An arginine stands between two lysines along one helix of the target, the UPF0102 protein A2Y22_02445 from Eubacteriales. Beside this positive patch lies a largely hydrophobic surface, and a helical, 85-residue minibinder is modelled across both. All structures and binding effects here are computational predictions; none was measured.

Target sequence: MNKRKIGGEAEEVAAKYLESKGYKIVEKNYNCSFGEIDIIARKDGFFIFIEVKYRRDLSYGYPVEAVTYSKQKVIRKVATLYIKHKNLIFEKNFRFDVVGILGELEFPTISLIENAF

Starting binder: VRERILRIAEEFIRYVRGSKDIEDWIDFLFKYIFALMEDDDDDDENDRYAFRLLLEFLDFVREYERSGRDEEDLEEFFRRYLRRR

Backbone model:
């Protein structure tokens, strides 16, 4: 199985979960030279940058616990570029959320940490 | 944390070279933020503080626009904004 295909499937699961929680998906898989952001969405006056972490089992800990400081730096830098490029300077609130997905993608356990970092 | 944000904000104010044009401030802000984020030997979380400065400044821009751009001294106005927070 191609790891890129599995990651894309997990991101789609996350996107559908987020929509069920009232998120409006703006963009998926934003890439630039600094790195990438998995999902960008809006909810409750926030513009939200979302990292998706998938684990099939607990061998590597809970998905939401896996966002390293190094990854947070990348995400903040990419988010800053996104704000500049999309001319979002008049948006009121920004935050970073994490979606953790555990188990089989057909019947996943999903957790959401708002304002995760 | 707040003391650190204020120090970075004062450094940014010097970076804008005394400009009184909010559009210049916005352009210089992004240049300053990216410069802070590119410091590879820094483990003092400059990226986090830089992003916080970005958020504070964007809120300030909104407040400045709401004022009808009546404030002639952007430096003093921004300092007052930061002190209230």
């Amino acid at each position: 199985m191609n790891k890129r295909k599995i990651g894309g499937e997990a991101e789609e699961v996350a996107a559908k979960y987020l929509e069920s929680k009232g998120y409006k998906i703006v963009e998926k898989n934003y890439n630039c030279s600094f790195g990438e952001i998995d999902i960008i969405a809006r909810k409750d006056g926030f513009f939200i940058f979302i990292e998706v972490k998938y684990r099939r089992d607990l061998s590597y800990g809970y998905p939401v616990e896996a966002v390293t400081y190094s990854k947070q730096k990348v995400i903040r830098k990419v988010a800053t570029l996104y704000i500049k490029h999309k001319n979002l300077i008049f948006e009121k609130n920004f935050r970073f959320d994490v979606v953790g997905i555990l188990g089989e993608l057909e019947f996943p356990t999903i957790s959401l940490i708002e304002n995760a970092f | 944390v707040r003391e650190r944000i204020l120090r970075i904000a004062e450094e940014f104010i010097r970076y804008v070279r005394g400009s009184k044009d909010i559009e210049d401030w916005i352009d210089f802000l992004f240049k300053y933020i990216f410069a802070l984020m590119e410091d590879d030997d820094d483990d003092d979380e400059n990226d986090r503080y830089a992003f916080r400065l970005l958020l504070e400044f964007l809120d300030f821009v909104r407040e400045y626009e709401r004022s009808g751009r009546d404030e002639e001294d952007l430096e003093e106005f921004f300092r007052r904004y930061l002190r209230r927070r």

Substitutions are always in the binder. Each step is compared with the working design, the best so far, and is carried forward only if superior.

## Step 1: M37I and D47S

What do M37I and D47S do together? Binder Met37 rests against the target's Arg76, Lys77 and Thr80. Binder Asp47 hydrogen-bonds to Tyr69, touches Lys73 and forms a salt bridge with Arg76.

Prediction: The variant is inferior by the score. Ile37 keeps only Lys77 and Ser47 only Lys73. Binder Asp42 picks up Tyr69, but binder Phe34 loses Thr80. Thinner coverage of the target helix may be the cost.

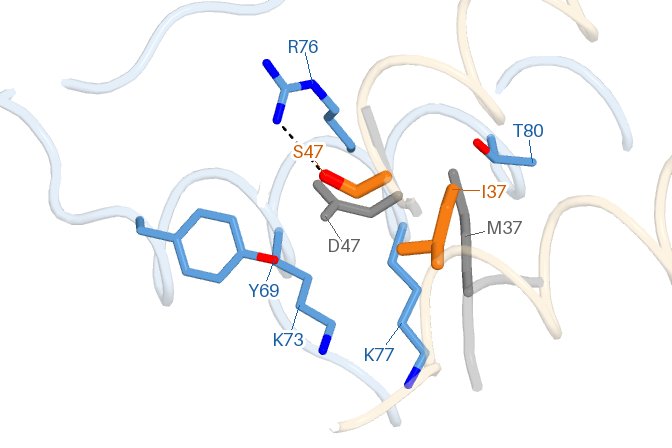
M37I and D47S near target Tyr69, Lys73, Arg76, Lys77 and Thr80, with old side chains gray, new ones orange and target residues blue. Throughout, dashed lines are the polar contacts of just the one model drawn; the description keeps to bonds found in a majority of the models.

## Step 2: L54Q and R62N

How do the polar amides of L54Q and R62N fare? On the binder's third helix, Leu54 meets target Thr80 and Arg62 meets target Lys92.

Prediction: By the score, the pair is far inferior. No reliable binding pose emerges. Glutamine may suit a nonpolar contact poorly, and asparagine lacks arginine's reach.

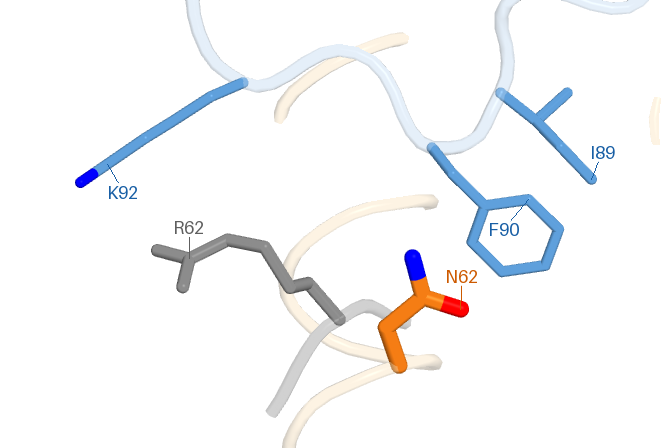
R62N laid onto the working design's pose, near target Ile89, Phe90 and Lys92.

## Step 3: L58V and R62Y

What about L58V with R62Y? Binder Leu58 and Arg62 contact Ile89 and Lys92, respectively, in one target loop.

Prediction: This design is also far inferior, and its placement is uncertain. Valine may be too short for the loop, or tyrosine too rigid.

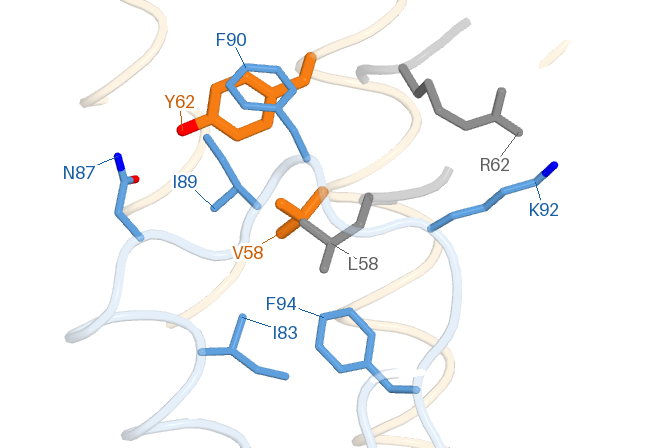
L58V and R62Y laid onto the working design's pose, near target Ile83, Ile89, Lys92 and Phe94.

## Step 4: E45M and D47E

Do E45M and D47E suit the charged end? Binder Glu45 grazes target Tyr69, while Asp47 engages Tyr69, Lys73 and Arg76.

Prediction: The score rates the variant inferior. Met45 still only grazes Tyr69, which binder Asp44 now touches. Glu47 keeps just Lys73, suggesting that its extra carbon misplaces the charge for Arg76.

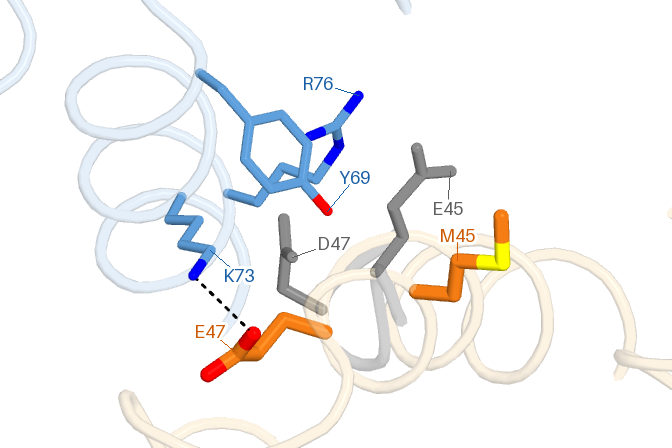
D47E and E45M beside target Tyr69, Lys73 and Arg76.

## Step 5: D47W and R62Y

How do two aromatic rings, D47W and R62Y, perform? They replace the binder's partners for target Arg76 and Lys92.

Prediction: The result is far inferior by the score, with no dependable pose. Tryptophan may crowd the target helix, though R62Y could equally be responsible.

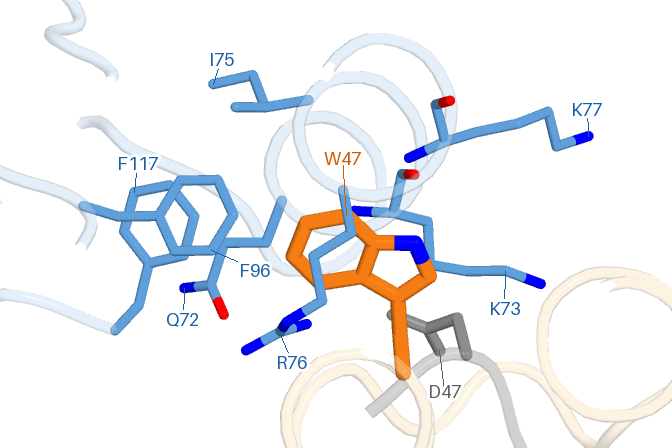
D47W laid onto the working design's pose, near target Lys73, Arg76 and Lys77.

## Step 6: I33T and E45D

What happens at the margins with I33T and E45D? Binder Ile33 brushes target Thr80, and Glu45 brushes Tyr69.

Prediction: This pair comes out inferior. Thr33 still brushes Thr80, and Asp45 gains a hydrogen bond to Tyr69. These contacts do not explain the decline.

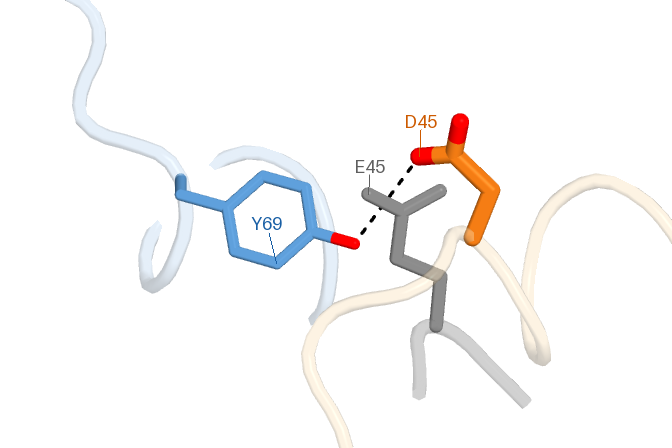
E45D beside target Tyr69.

## Step 7: F30L and R48E

What follows from F30L and R48E? Phe30, on the binder's second helix, lies against target Thr80, Ile83, Lys84 and Ile89. Binder Arg48 leans on Arg76.

Prediction: The score marks this design far inferior, and it has no convincing pose. Glutamate should complement Arg76, so the missing ring is a plausible but unproven cause.

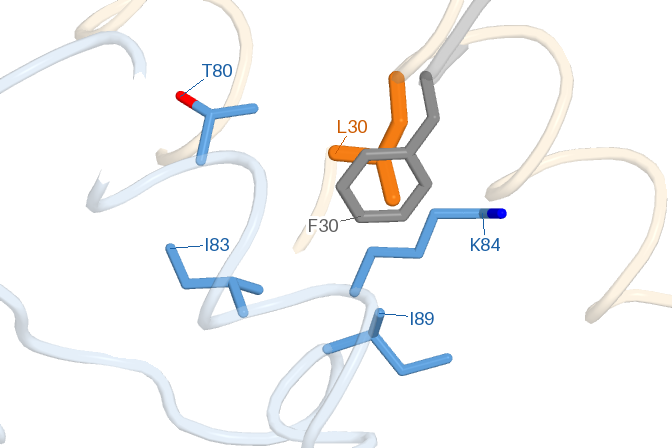
F30L among target Thr80, Ile83, Lys84 and Ile89.

## Step 8: D47E and F51V

Where do D47E and F51V lead? Binder Asp47 pairs with target Arg76, and Phe51 spans Arg76, Ile83 and Phe96.

Prediction: The variant is far inferior and cannot be placed with confidence. D47E accompanied a milder decline in step 4, hinting that valine leaves a hydrophobic gap here.

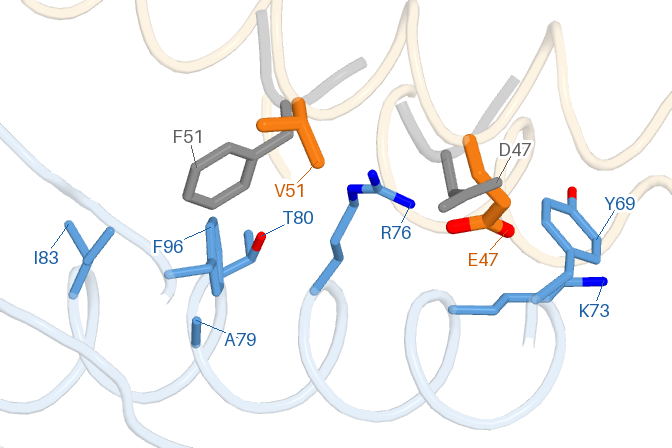
D47E and F51V near target Tyr69, Arg76, Ile83 and Phe96.

## Step 9: D44P and L58M

How does the binder take D44P and L58M? Its Asp44 sits in a loop without a lasting target contact, and Leu58 touches only target Ile89.

Prediction: This variant is superior by the score and becomes the working design. Met58 reaches Ile83, Ile89 and Phe94. Pro44 makes a backbone hydrogen bond to Lys73, which also gains salt bridges from binder Asp40 and Asp47. Flexible methionine may fill the hydrophobic patch while proline steadies the loop; their shares cannot be separated.

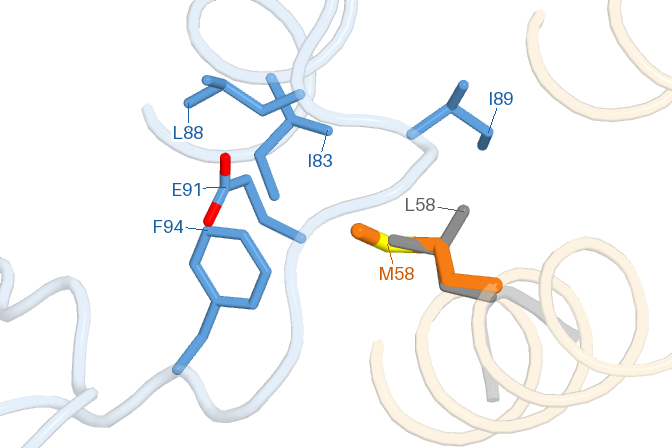
L58M near target Ile83, Ile89 and Phe94.

## Step 10: F30L and E65D

What do the smaller side chains of F30L and E65D bring? Binder Phe30 now covers target Thr80, Lys84 and Ile89, and Glu65 lies against Phe90.

Prediction: By the score, this is far inferior, without a trustworthy pose. A second such result with F30L points toward the ring, although aspartate may also fall short of Phe90.

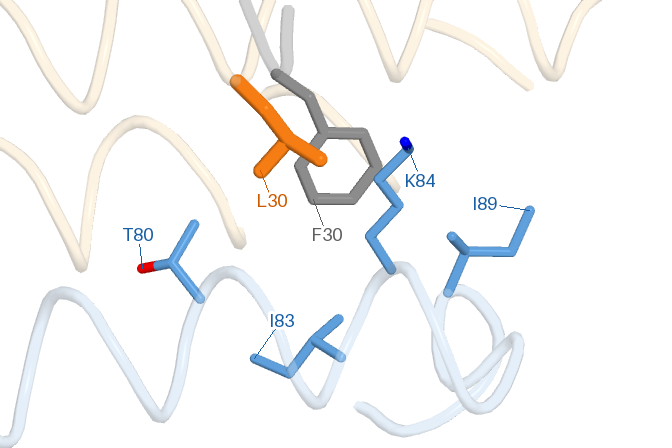
F30L beside target Thr80, Ile83, Lys84 and Ile89.

## Step 11: E38D and D47S

How does E38D combine with D47S? Binder Glu38 forms a salt bridge with target Lys77, and Asp47 with both Lys73 and Arg76.

Prediction: The pair proves superior, and both substitutions join the working design. Asp38 keeps the Lys77 bridge. Ser47 touches Lys73 and Arg76 and hydrogen-bonds to the latter, while a close like-charge approach between binder Arg48 and Arg76 disappears. Less repulsion may help. Serine missed Arg76 in step 1, so its value seems to depend on its surroundings.

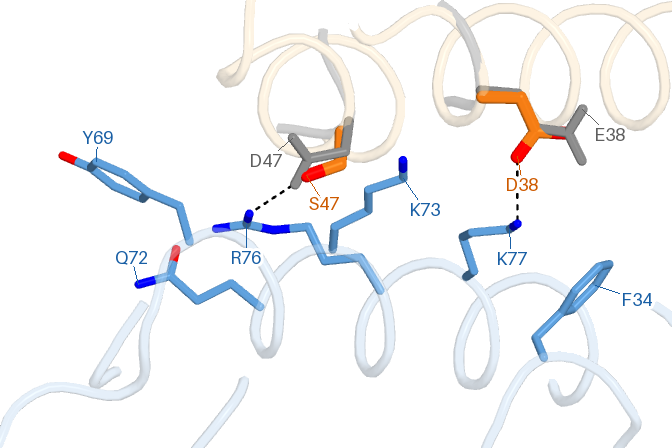
D47S and E38D near target Lys73, Arg76 and Lys77.

## Step 12: R14E and F30Y

What changes with R14E and F30Y? Arg14, on the binder's first helix, has no regular target partner, while Phe30 meets target Thr80, Lys84 and Ile89.

Prediction: The two designs are about level by the score, so the working design stays. Glu14 also lacks a partner, and Tyr30 keeps only Lys84. An aromatic ring may matter more here than its exact contacts.

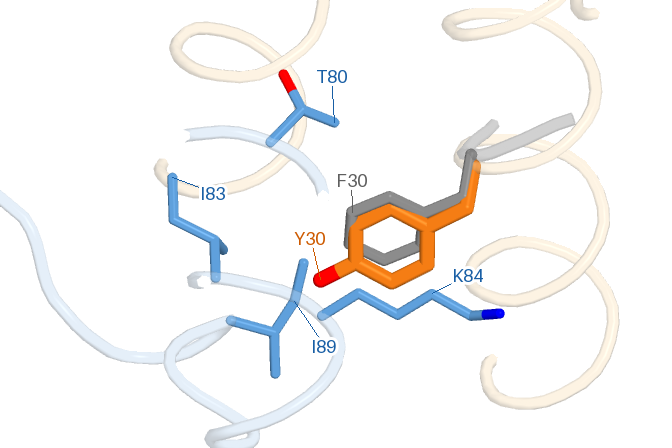
F30Y near target Thr80, Ile83, Lys84 and Ile89.

## Step 13: L54M and R62L

How do L54M and R62L compare? Binder Leu54 touches target Thr80. Arg62 now lies along Phe90 and Lys92 and hydrogen-bonds to the Glu91 backbone.

Prediction: The score finds them inferior. Met54 retains Thr80, but Leu62 holds only Lys92. Arginine's length and hydrogen-bonding tip probably suit this loop better.

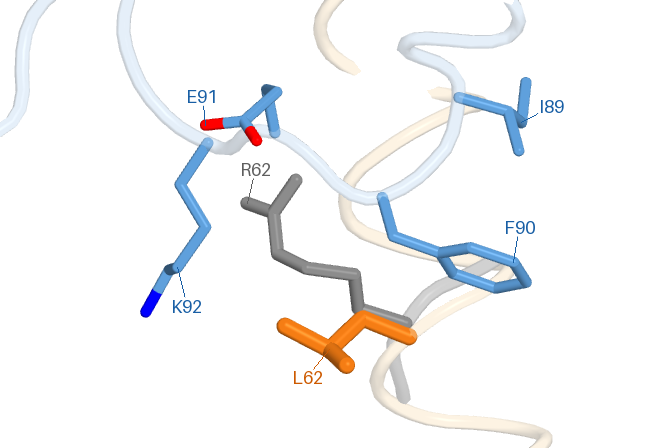
R62L beside target Phe90, Glu91 and Lys92.

## Step 14: E45V and S47Q

What comes of E45V and S47Q? Binder Glu45 skims target Tyr69, and Ser47 touches Lys73 and hydrogen-bonds to Arg76.

Prediction: The variant falls far below the working design. Val45 has no stable contact, and Gln47 keeps only Lys73. Binder Met37 regains Thr80, but Arg48 trades its packing on Arg76 for a like-charge encounter. Glutamine, like glutamate, may be too long here.

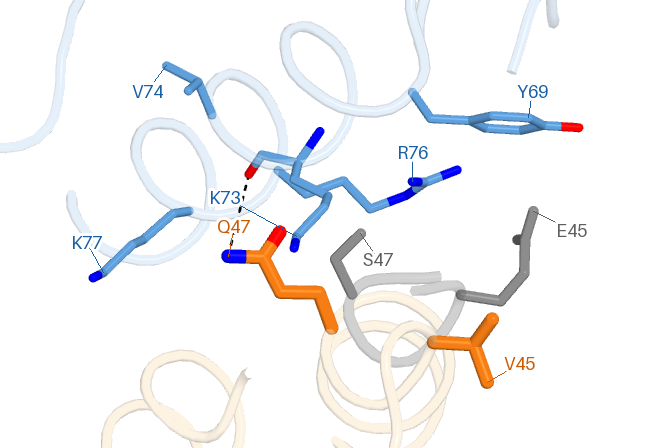
S47Q and E45V near target Tyr69, Lys73 and Arg76.

## Step 15: F51Y and L54F

What is the effect of enlarging the centre with F51Y and L54F? Binder Phe51 sits among target Arg76, Ala79, Ile83 and Phe96, with Leu54 against Thr80.

Prediction: This design is far inferior by the score, its pose unresolved. A buried hydroxyl or an extra ring could disrupt the fit.

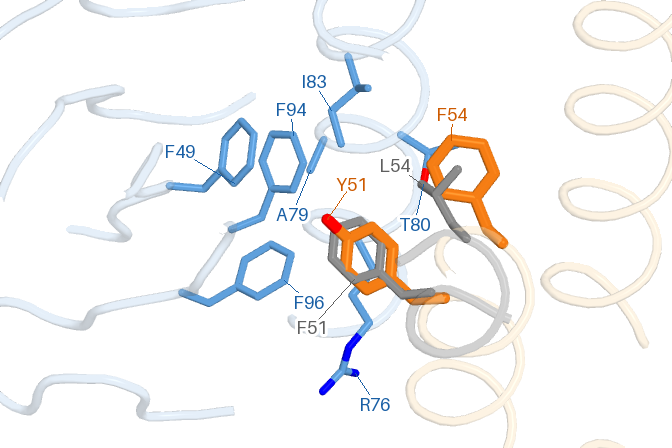
F51Y and L54F near target Ala79, Thr80, Ile83 and Phe96.

## Step 16: M37F and D59I

How do the hydrophobic substitutions M37F and D59I fare? Binder Met37 touches target Arg76 and Lys77, while Asp59 has no consistent partner.

Prediction: The score ranks the pair inferior. Phe37 keeps both contacts, adding Thr80 and a backbone hydrogen bond to Lys73, and Ile59 stays unengaged. The contacts leave this outcome unexplained.

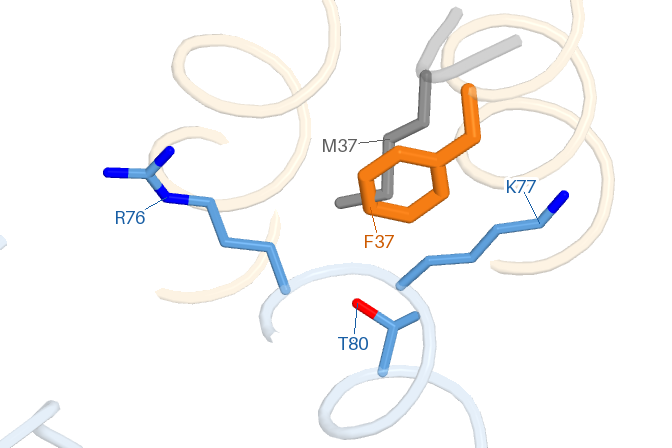
M37F against target Arg76, Lys77 and Thr80.

## What the target wants

The best design comes from step 11 and carries E38D, D44P, D47S and L58M. It is superior to the start by the score, with a confidently predicted interface.

Final binder: VRERILRIAEEFIRYVRGSKDIEDWIDFLFKYIFALMDDDDDDPENSRYAFRLLLEFMDFVREYERSGRDEEDLEEFFRRYLRRR

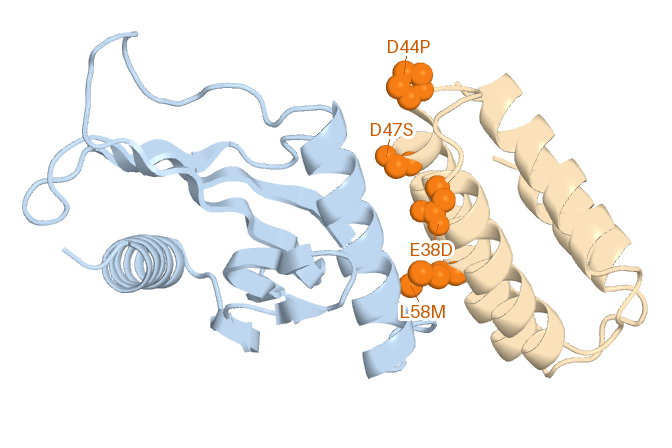
The final complex, with the target pale blue, the binder pale orange and the substituted side chains as orange spheres.

Since substitutions came in pairs, single-position preferences remain inferences. In the centre, the predictions favor an aromatic ring at binder position 30, Phe51 against target Ile83 and Phe96, Leu54 on Thr80, and flexible Met58 reaching Ile83, Ile89 and Phe94. The binder's unvaried Phe34 covers the target's Phe34, Thr80 and Leu81, and its Leu55 meets Phe94.

Along the target's positive helix, they favor binder Met37, an acid at 38 for Lys77, proline in the loop at 44, and a small polar residue at 47 for Arg76. At the other end, they favor keeping the long binder residues Arg62 and Glu65 against the target's Phe90 loop.

They weigh against leucine at binder position 30, long or bulky side chains at 47, resizing 51, replacing Arg62, and crowding positive charge against target Arg76.